# A minibinder against a heat-shock protein from Aeromonadaceae

The binder covered two short strand segments of this Aeromonadaceae heat-shock protein, the loops following them, and a longer loop rich in proline, alanine and aspartate. All structures and binding effects here are model predictions, and experiments might show otherwise.

Target sequence: MKKSFAVLLTVLLAGCSAGEQQDSMSAGTEVMTVTVGPQQADCVGVGPMKCLVVDGQLFYDRISGFEFEPGYQQTLQIERRQRFTPDNAPADASLYQYRLLQVLGKQKVMP

Starting binder, 66 residues: GEYYYDLLVVDANGTERIYTAPGHLPFRVSNVELTIDEDGNITIYRNKAKKKLKIKYKKKRKKKKQ

Predicted complex (target, then binder):
Amino acid sequence: MKKSFAVLLTVLLAGCSAGEQQDSMSAGTEVMTVTVGPQQADCVGVGPMKCLVVDGQLFYDRISGFEFEPGYQQTLQIERRQRFTPDNAPADASLYQYRLLQVLGKQKVMP
Amino acid sequence: GEYYYDLLVVDANGTERIYTAPGHLPFRVSNVELTIDEDGNITIYRNKAKKKLKIKYKKKRKKKKQ
Repeated sequence: MKKSFAVLLTVLLAGCSAGEQQDSMSAGTEVMTVTVGPQQADCVGVGPMKCLVVDGQLFYDRISGFEFEPGYQQTLQIERRQRFTPDNAPADASLYQYRLLQVLGKQKVMP
Repeated sequence: GEYYYDLLVVDANGTERIYTAPGHLPFRVSNVELTIDEDGNITIYRNKAKKKLKIKYKKKRKKKKQ
């Protein structure tokens, strides 16, 4: 059985169902609203680092233009751009790149 | 106690890499986010890449590589 080169799958603009199927990968940019928590967490990426906590989850990427501020919860509008597909990403390269568009809110959390 | 993990990761291109980090911290390796507990159980808690990675680990050097 020979390995045929994958058919050039011209995926139509089917932006529904199969969200994992590369829906966010239509070479596209997605704008989203997220909340960045008031503390960072220790994590490991290329090496030991600090992760933002975004929408309650560890976030291993940078948000270009964003300044983390300890003690403040910040609501951001950000742009997520697909950099790589899972099949072509270099080791240790993030699939996505994030950029700050606007700070929508900032609230001190520490009592 | 203190322990370290060596993670052998084989990416989509077949390239092998070894990562060494304190075992109690969460990792992101090749866009897969995981933890390894003290018993060596791997929990993948986020894999939006939906790719199949071969991740093997070796718990070692807990007292030698301080």

At the start, binder Pro26 and Arg28 made backbone hydrogen bonds with target Val44. Binder Tyr45 and Arg46 reached target Gln57, Leu58 and Tyr60, while binder Arg17, Tyr19, Asn31 and Lys51 met the long loop, from Pro86 to Leu95. Each step mutated the running best, initially this design.

## The long loop and the Val44 edge

Step 1, Ile18Leu+Tyr19Phe+Lys51Leu, left predicted affinity greatly diminished. In the binder's second strand, Ile18 had no steady contact and Tyr19 had hydrogen-bonded to target Asp92; the loop residue Lys51 had rested on target Pro86. The variant could not be placed reliably, and no single mutation could be blamed.

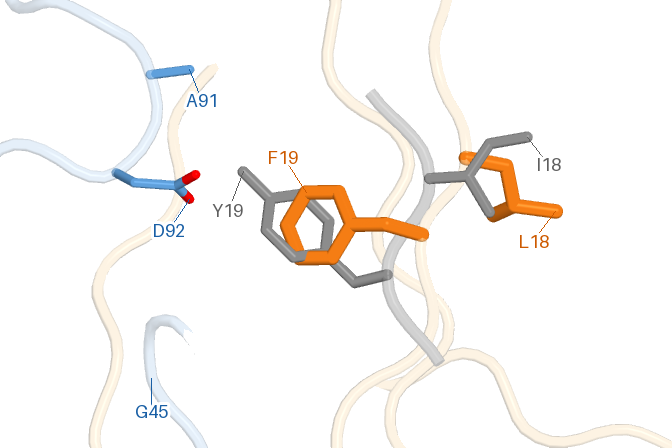
Tyr19Phe and Ile18Leu laid onto the earlier pose near target Ala91 and Asp92, with old side chains gray, new ones orange and target residues blue. Dashes in these pictures mark polar contacts in a single prediction; only those that persist from model to model count as bonds in the text.

In step 2, Asn31Val was expected to come out far behind the running best. This loop asparagine had hydrogen-bonded to the backbone of target Ala93 and Leu95. Valine has no amide to do that, which probably explains why no dependable pose emerged.

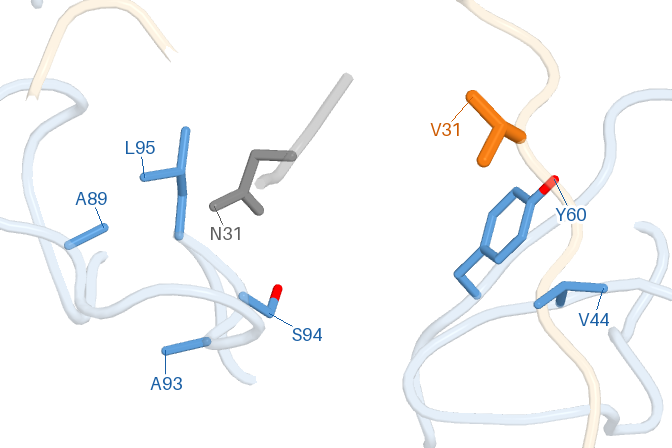
Asn31Val laid onto the earlier pose, with target Ala93, Ser94 and Leu95.

Step 3, Asp11Glu+Pro26Asp+Arg46Tyr, gave what was predicted to be a much worse binder, with an uncertain placement. Binder Asp11 had no steady partner, but Pro26 had lain against target Cys43 and Leu58, and Arg46 had hydrogen-bonded to target Gln57 and the Leu58 backbone. Either a charge in that nonpolar spot or the loss of arginine's donors could have been costly.

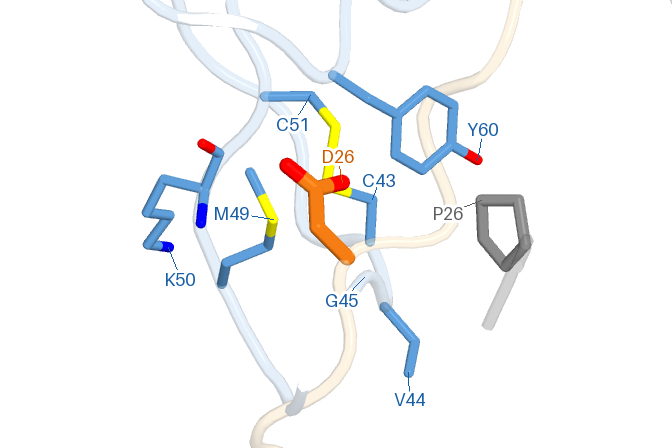
Pro26Asp laid onto the earlier pose, with target Cys43, Val44 and Gly45.

## Between Val44 and Tyr60

Set against the running best in step 4, Ile18Leu+Phe27Leu+Tyr45Met was superior in modelled binding and was carried forward. In the binder's third strand, Leu27 kept phenylalanine's contact with target Val44 but lost its backbone hydrogen bond to target Tyr60. Met45 gave up tyrosine's bond to Tyr60, and Leu18 made no steady contact. Elsewhere, binder Asp11 gained a hydrogen bond to the target's Ala91 backbone and Glu33 one to Tyr60, while Pro26 left target Cys43. The gain may have come from this resettling, with no one mutation creditable.

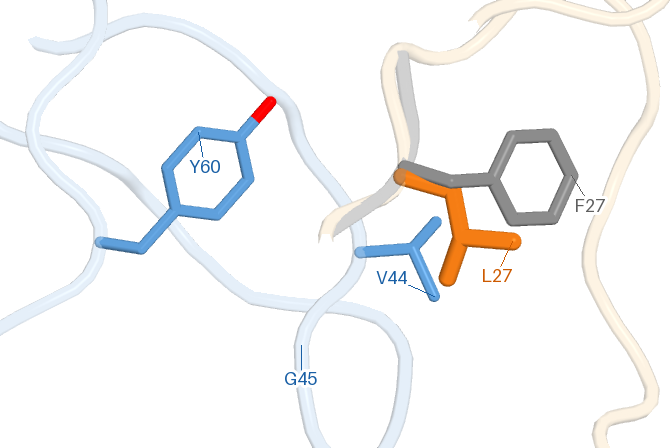
Phe27Leu with target Val44, Gly45 and Tyr60.

Predicted affinity after step 5, Gly23Val+Met45Tyr, stood above that of the running best, and both mutations were kept. Restoring tyrosine to the fifth strand restored its hydrogen bond to target Tyr60. The Leu27 backbone bond to Tyr60 also returned, Glu33 lost its own, and binder Pro22 replaced Ala21 against target Val44. The tyrosine is the tempting explanation, but Val23, though without steady target contact, may have stiffened its loop.

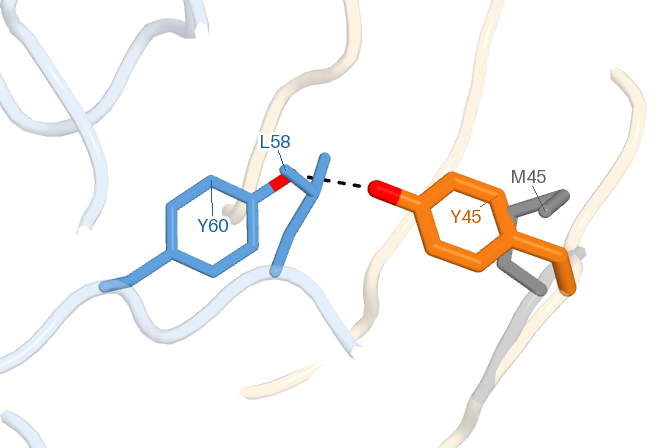
Met45Tyr with target Leu58 and Tyr60.

## Along the long loop, from Pro86

Step 6 brought Lys48Leu, and computed affinity worsened sharply. This binder loop lysine had only grazed target Pro86 and Leu95, yet the variant had no reliable pose. The contacts do not explain so large an effect.

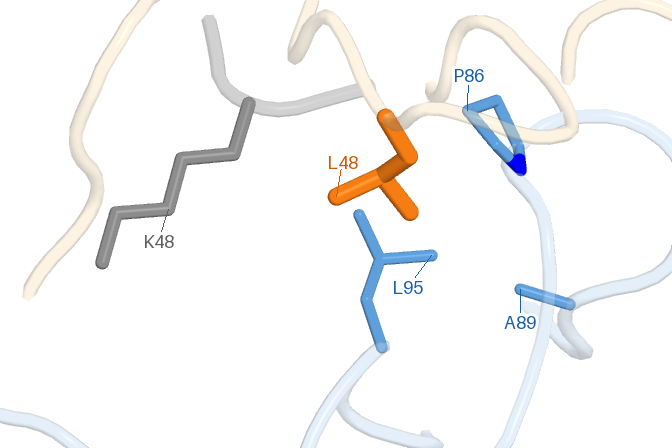
Lys48Leu laid onto the earlier pose, with target Pro86, Ala89 and Leu95.

With Lys51Tyr, step 7, predicted affinity was diminished. By now binder Lys51 lay against target Pro86 and Asp87 and formed a salt bridge with the latter. Tyrosine retained only the Pro86 contact, suggesting that the positive charge mattered here.

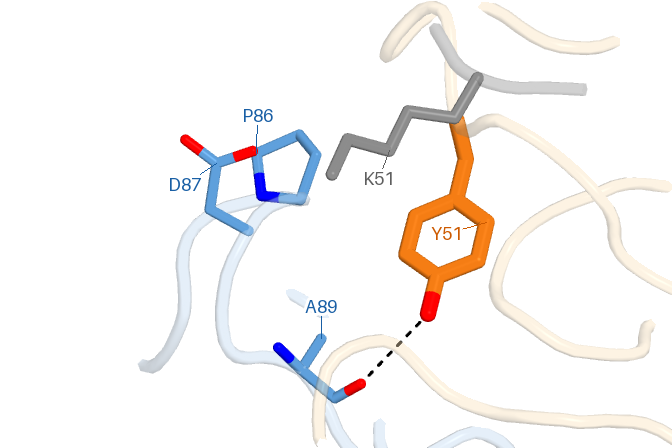
Lys51Tyr with target Pro86, Asp87 and Ala89.

Tyr19Phe, step 8, was expected to come out ahead, and it became the running best. The ring still lay on target Ala91 and Asp92, though the hydrogen bonds to their backbone were gone. Binder Asn13 gained contact with target Asn88, including a hydrogen bond to its backbone, and Leu27 lost its bond to Tyr60. The hydroxyl was apparently dispensable, and removing it may have let the target loop settle differently. This casts suspicion on Lys51Leu in step 1, although the background there differed.

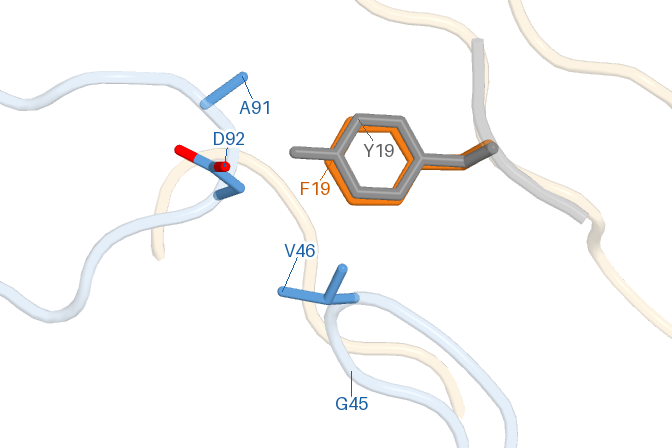
Tyr19Phe with target Val46, Ala91 and Asp92.

Step 9, Lys48Val, read as a far worse binder in the prediction. The lysine had merely brushed target Leu95, but valine, like leucine, left the placement uncertain. Perhaps the binder's loop needed a polar or flexible residue here.

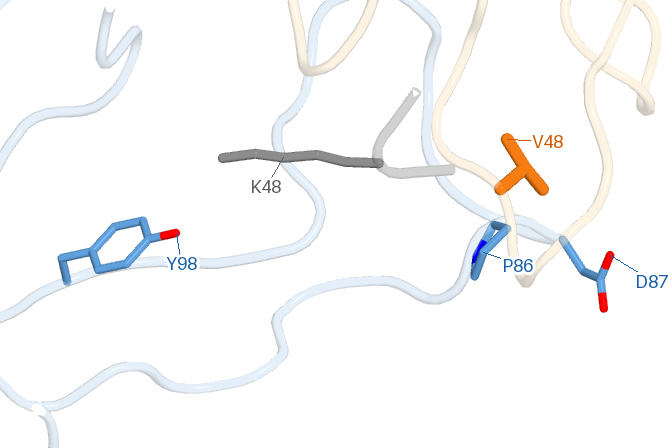
Lys48Val laid onto the earlier pose, with target Pro86, Asp87 and Tyr98.

In step 10, Tyr5Trp+Lys48Pro proved far inferior to the running best in modelled binding. Binder position 5, in the first strand, had no steady contact before or after, and Pro48 had none either. Binder Leu25 picked up target Cys43 and Ala49 picked up Pro86, but Asp11 and Asn13 lost their hydrogen bonds to the long loop and Ala12 left target Asp87. Either mutation might have shifted the binder indirectly.

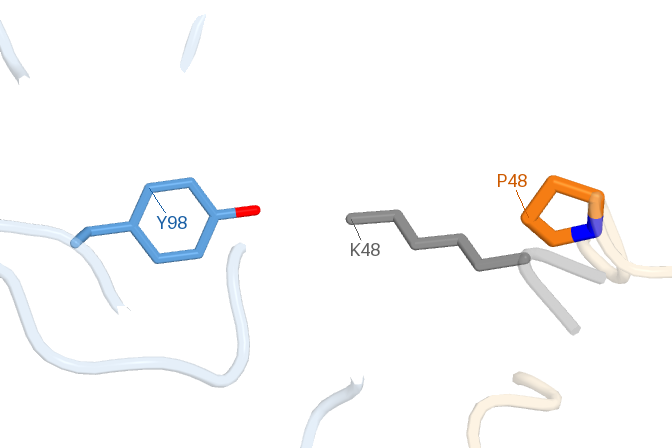
Lys48Pro with target Tyr98.

## The binder's loops at Asp42 and Asn88

After step 11, His24Gly+Leu25Phe+Glu33Val, predicted affinity stood far below that of the running best, and no trustworthy pose remained. Binder His24 had no steady contact, Leu25 had covered target Asp42 and Val44, and Glu33, in the fourth strand, had leaned on target Tyr60. A looser loop, a bulkier ring or the shorter valine could each have been responsible.

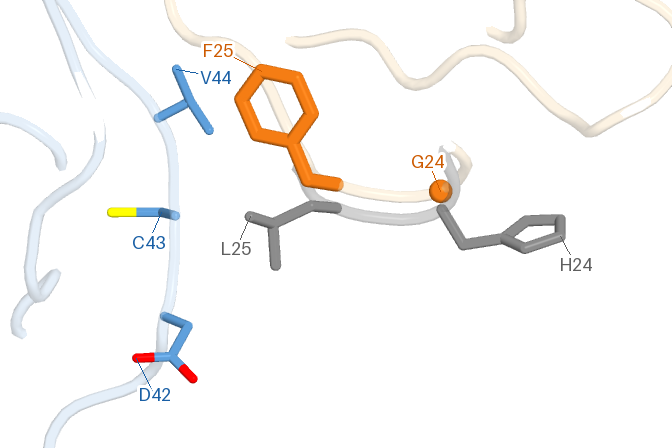
Leu25Phe and His24Gly laid onto the earlier pose, with target Asp42, Cys43 and Val44.

Step 12 introduced Asn13Tyr+Val29Tyr, and computed affinity worsened greatly. Binder Asn13 had been bonded to the target's Asn88 backbone, while Val29, in the third strand, only skimmed target Ala91. The variant could not be positioned with confidence, possibly because one or both rings were too large for these sites.

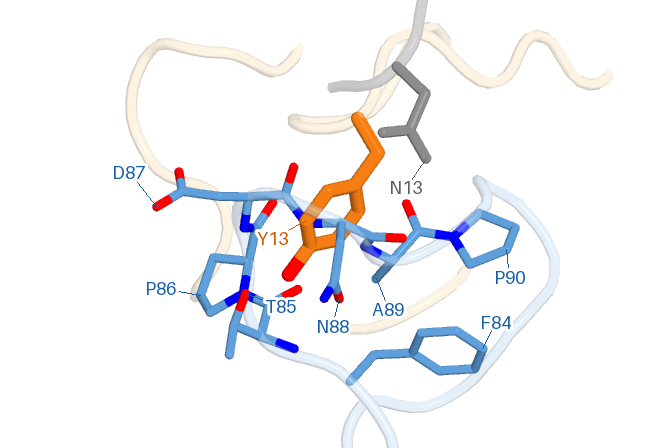
Asn13Tyr laid onto the earlier pose, with target Pro86, Asp87, Asn88 and Ala89.

## The polar surroundings of Tyr60

Step 13, Arg17Gln+Arg28Trp+Tyr45Asp, left predicted affinity much diminished. Binder Gln17 lost arginine's salt bridge to target Asp92. Trp28 kept the backbone bond to target Val44 and the Tyr60 contact, but lost Ser94 and the salt bridge to Asp61. Asp45 made no steady contact, and the binder's hold on target Ala91 and Asn88 loosened. Removing positive charge and adding negative charge probably suited this acidic surface poorly.

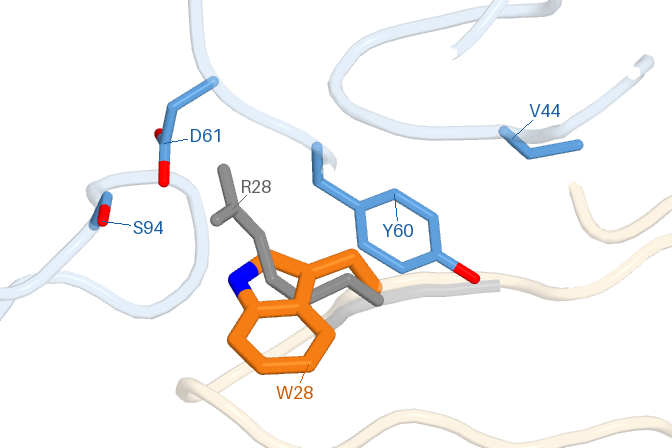
Arg28Trp with target Val44, Tyr60, Asp61 and Ser94.

Asn13Tyr+Tyr45Glu, step 14, was expected to fall far behind the running best, and it gave no reliable pose. It replaced the binder's hydrogen-bonding partners for target Asn88 and Tyr60. Since methionine at binder position 45 had featured in an improvement, the added charge or the tyrosine at 13 seems a likelier cause than the lost Tyr60 bond alone.

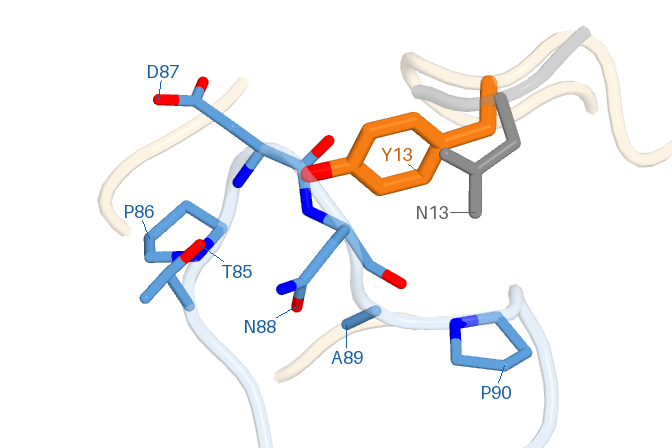
Asn13Tyr laid onto the earlier pose, with target Asp87, Asn88 and Pro90.

Step 15, Leu27Phe+Glu33Leu, was probably a much worse binder, going by the prediction, and its placement was uncertain. Binder Leu27 had touched target Val44, and Glu33 target Tyr60. Phenylalanine had fitted at 27 in the starting design, which points tentatively to the loss of glutamate, as in step 11.

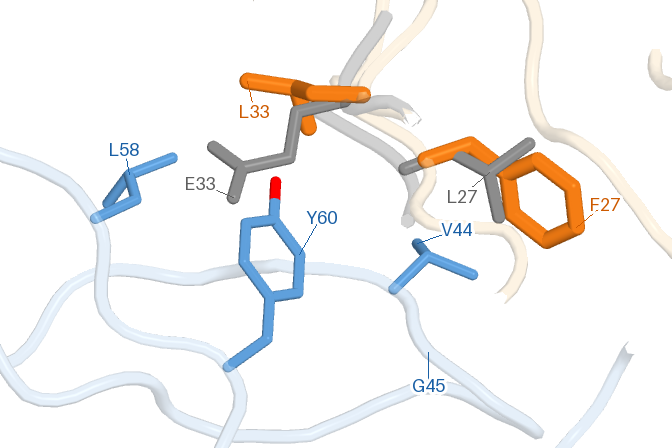
Leu27Phe and Glu33Leu with target Val44, Leu58 and Tyr60.

Compared with the running best in step 16, Arg28Leu+Arg46Lys was far inferior in modelled binding, with no dependable pose. Leucine could not replace binder Arg28's salt bridge to target Asp61. Lysine kept the charge at 46, but may have lacked the reach and spread of donors to engage both target Gln57 and the Leu58 backbone.

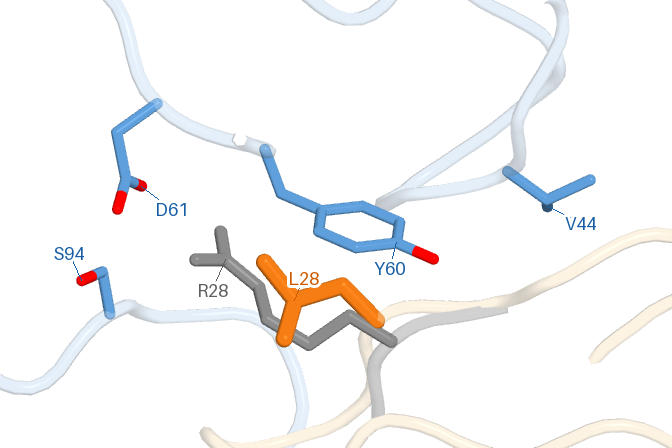
Arg28Leu laid onto the earlier pose, with target Tyr60, Asp61 and Ser94.

Predicted affinity after step 17, Leu27Val+Arg46Tyr+Lys51Ile, stood far below that of the running best. The mutations shortened the binder side chain on target Val44, removed the arginine at target Gln57 and took away the charge paired with target Asp87. With no secure pose, their shares could not be separated.

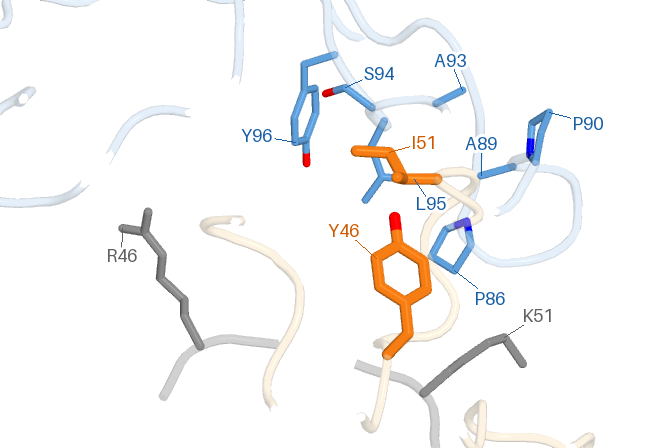
Arg46Tyr and Lys51Ile laid onto the earlier pose, with target Pro86, Ala89 and Leu95.

## The whole interface

The best design was that of step 8, carrying Ile18Leu+Tyr19Phe+Gly23Val+Phe27Leu relative to the start. It was predicted to bind far better than the starting design, with a confidently modelled interface.

Final binder: GEYYYDLLVVDANGTERLFTAPVHLPLRVSNVELTIDEDGNITIYRNKAKKKLKIKYKKKRKKKKQ

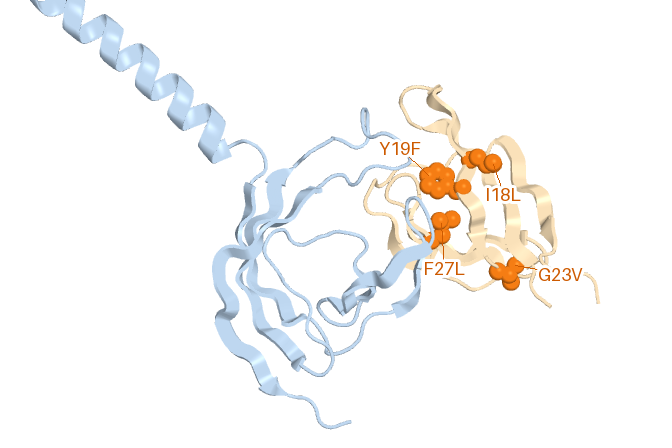
The final complex, with the target pale blue, the binder pale orange and side chains that differ from the start as orange spheres.

The predictions favor a binder that pairs its backbone with target Val44 through Pro26 and Arg28, and surrounds that valine with nonpolar Pro22, Leu25 and Leu27. On target Ala91 and Asp92, they prefer phenylalanine to tyrosine at binder position 19.

Around these patches, they favor positive charge: binder Arg17, Arg28 and Lys51 opposite target Asp92, Asp61 and Asp87, though only Lys51 was changed alone. Binder Asp11, Asn13, Asn31 and Arg46 supplied hydrogen bonds to the target's backbone, with the clearest evidence for Asn31, while Tyr45 and Glu33 flanked target Tyr60.

The predictions disfavor nonpolar replacements for binder Asn31 and Lys48, the latter despite its slight contact, and the loss of the charge at Lys51. Less certainly, since these changes came with others, they argue against replacing binder Arg28, Glu33 or Arg46, and against tyrosine at 13 or an acidic side chain at 45.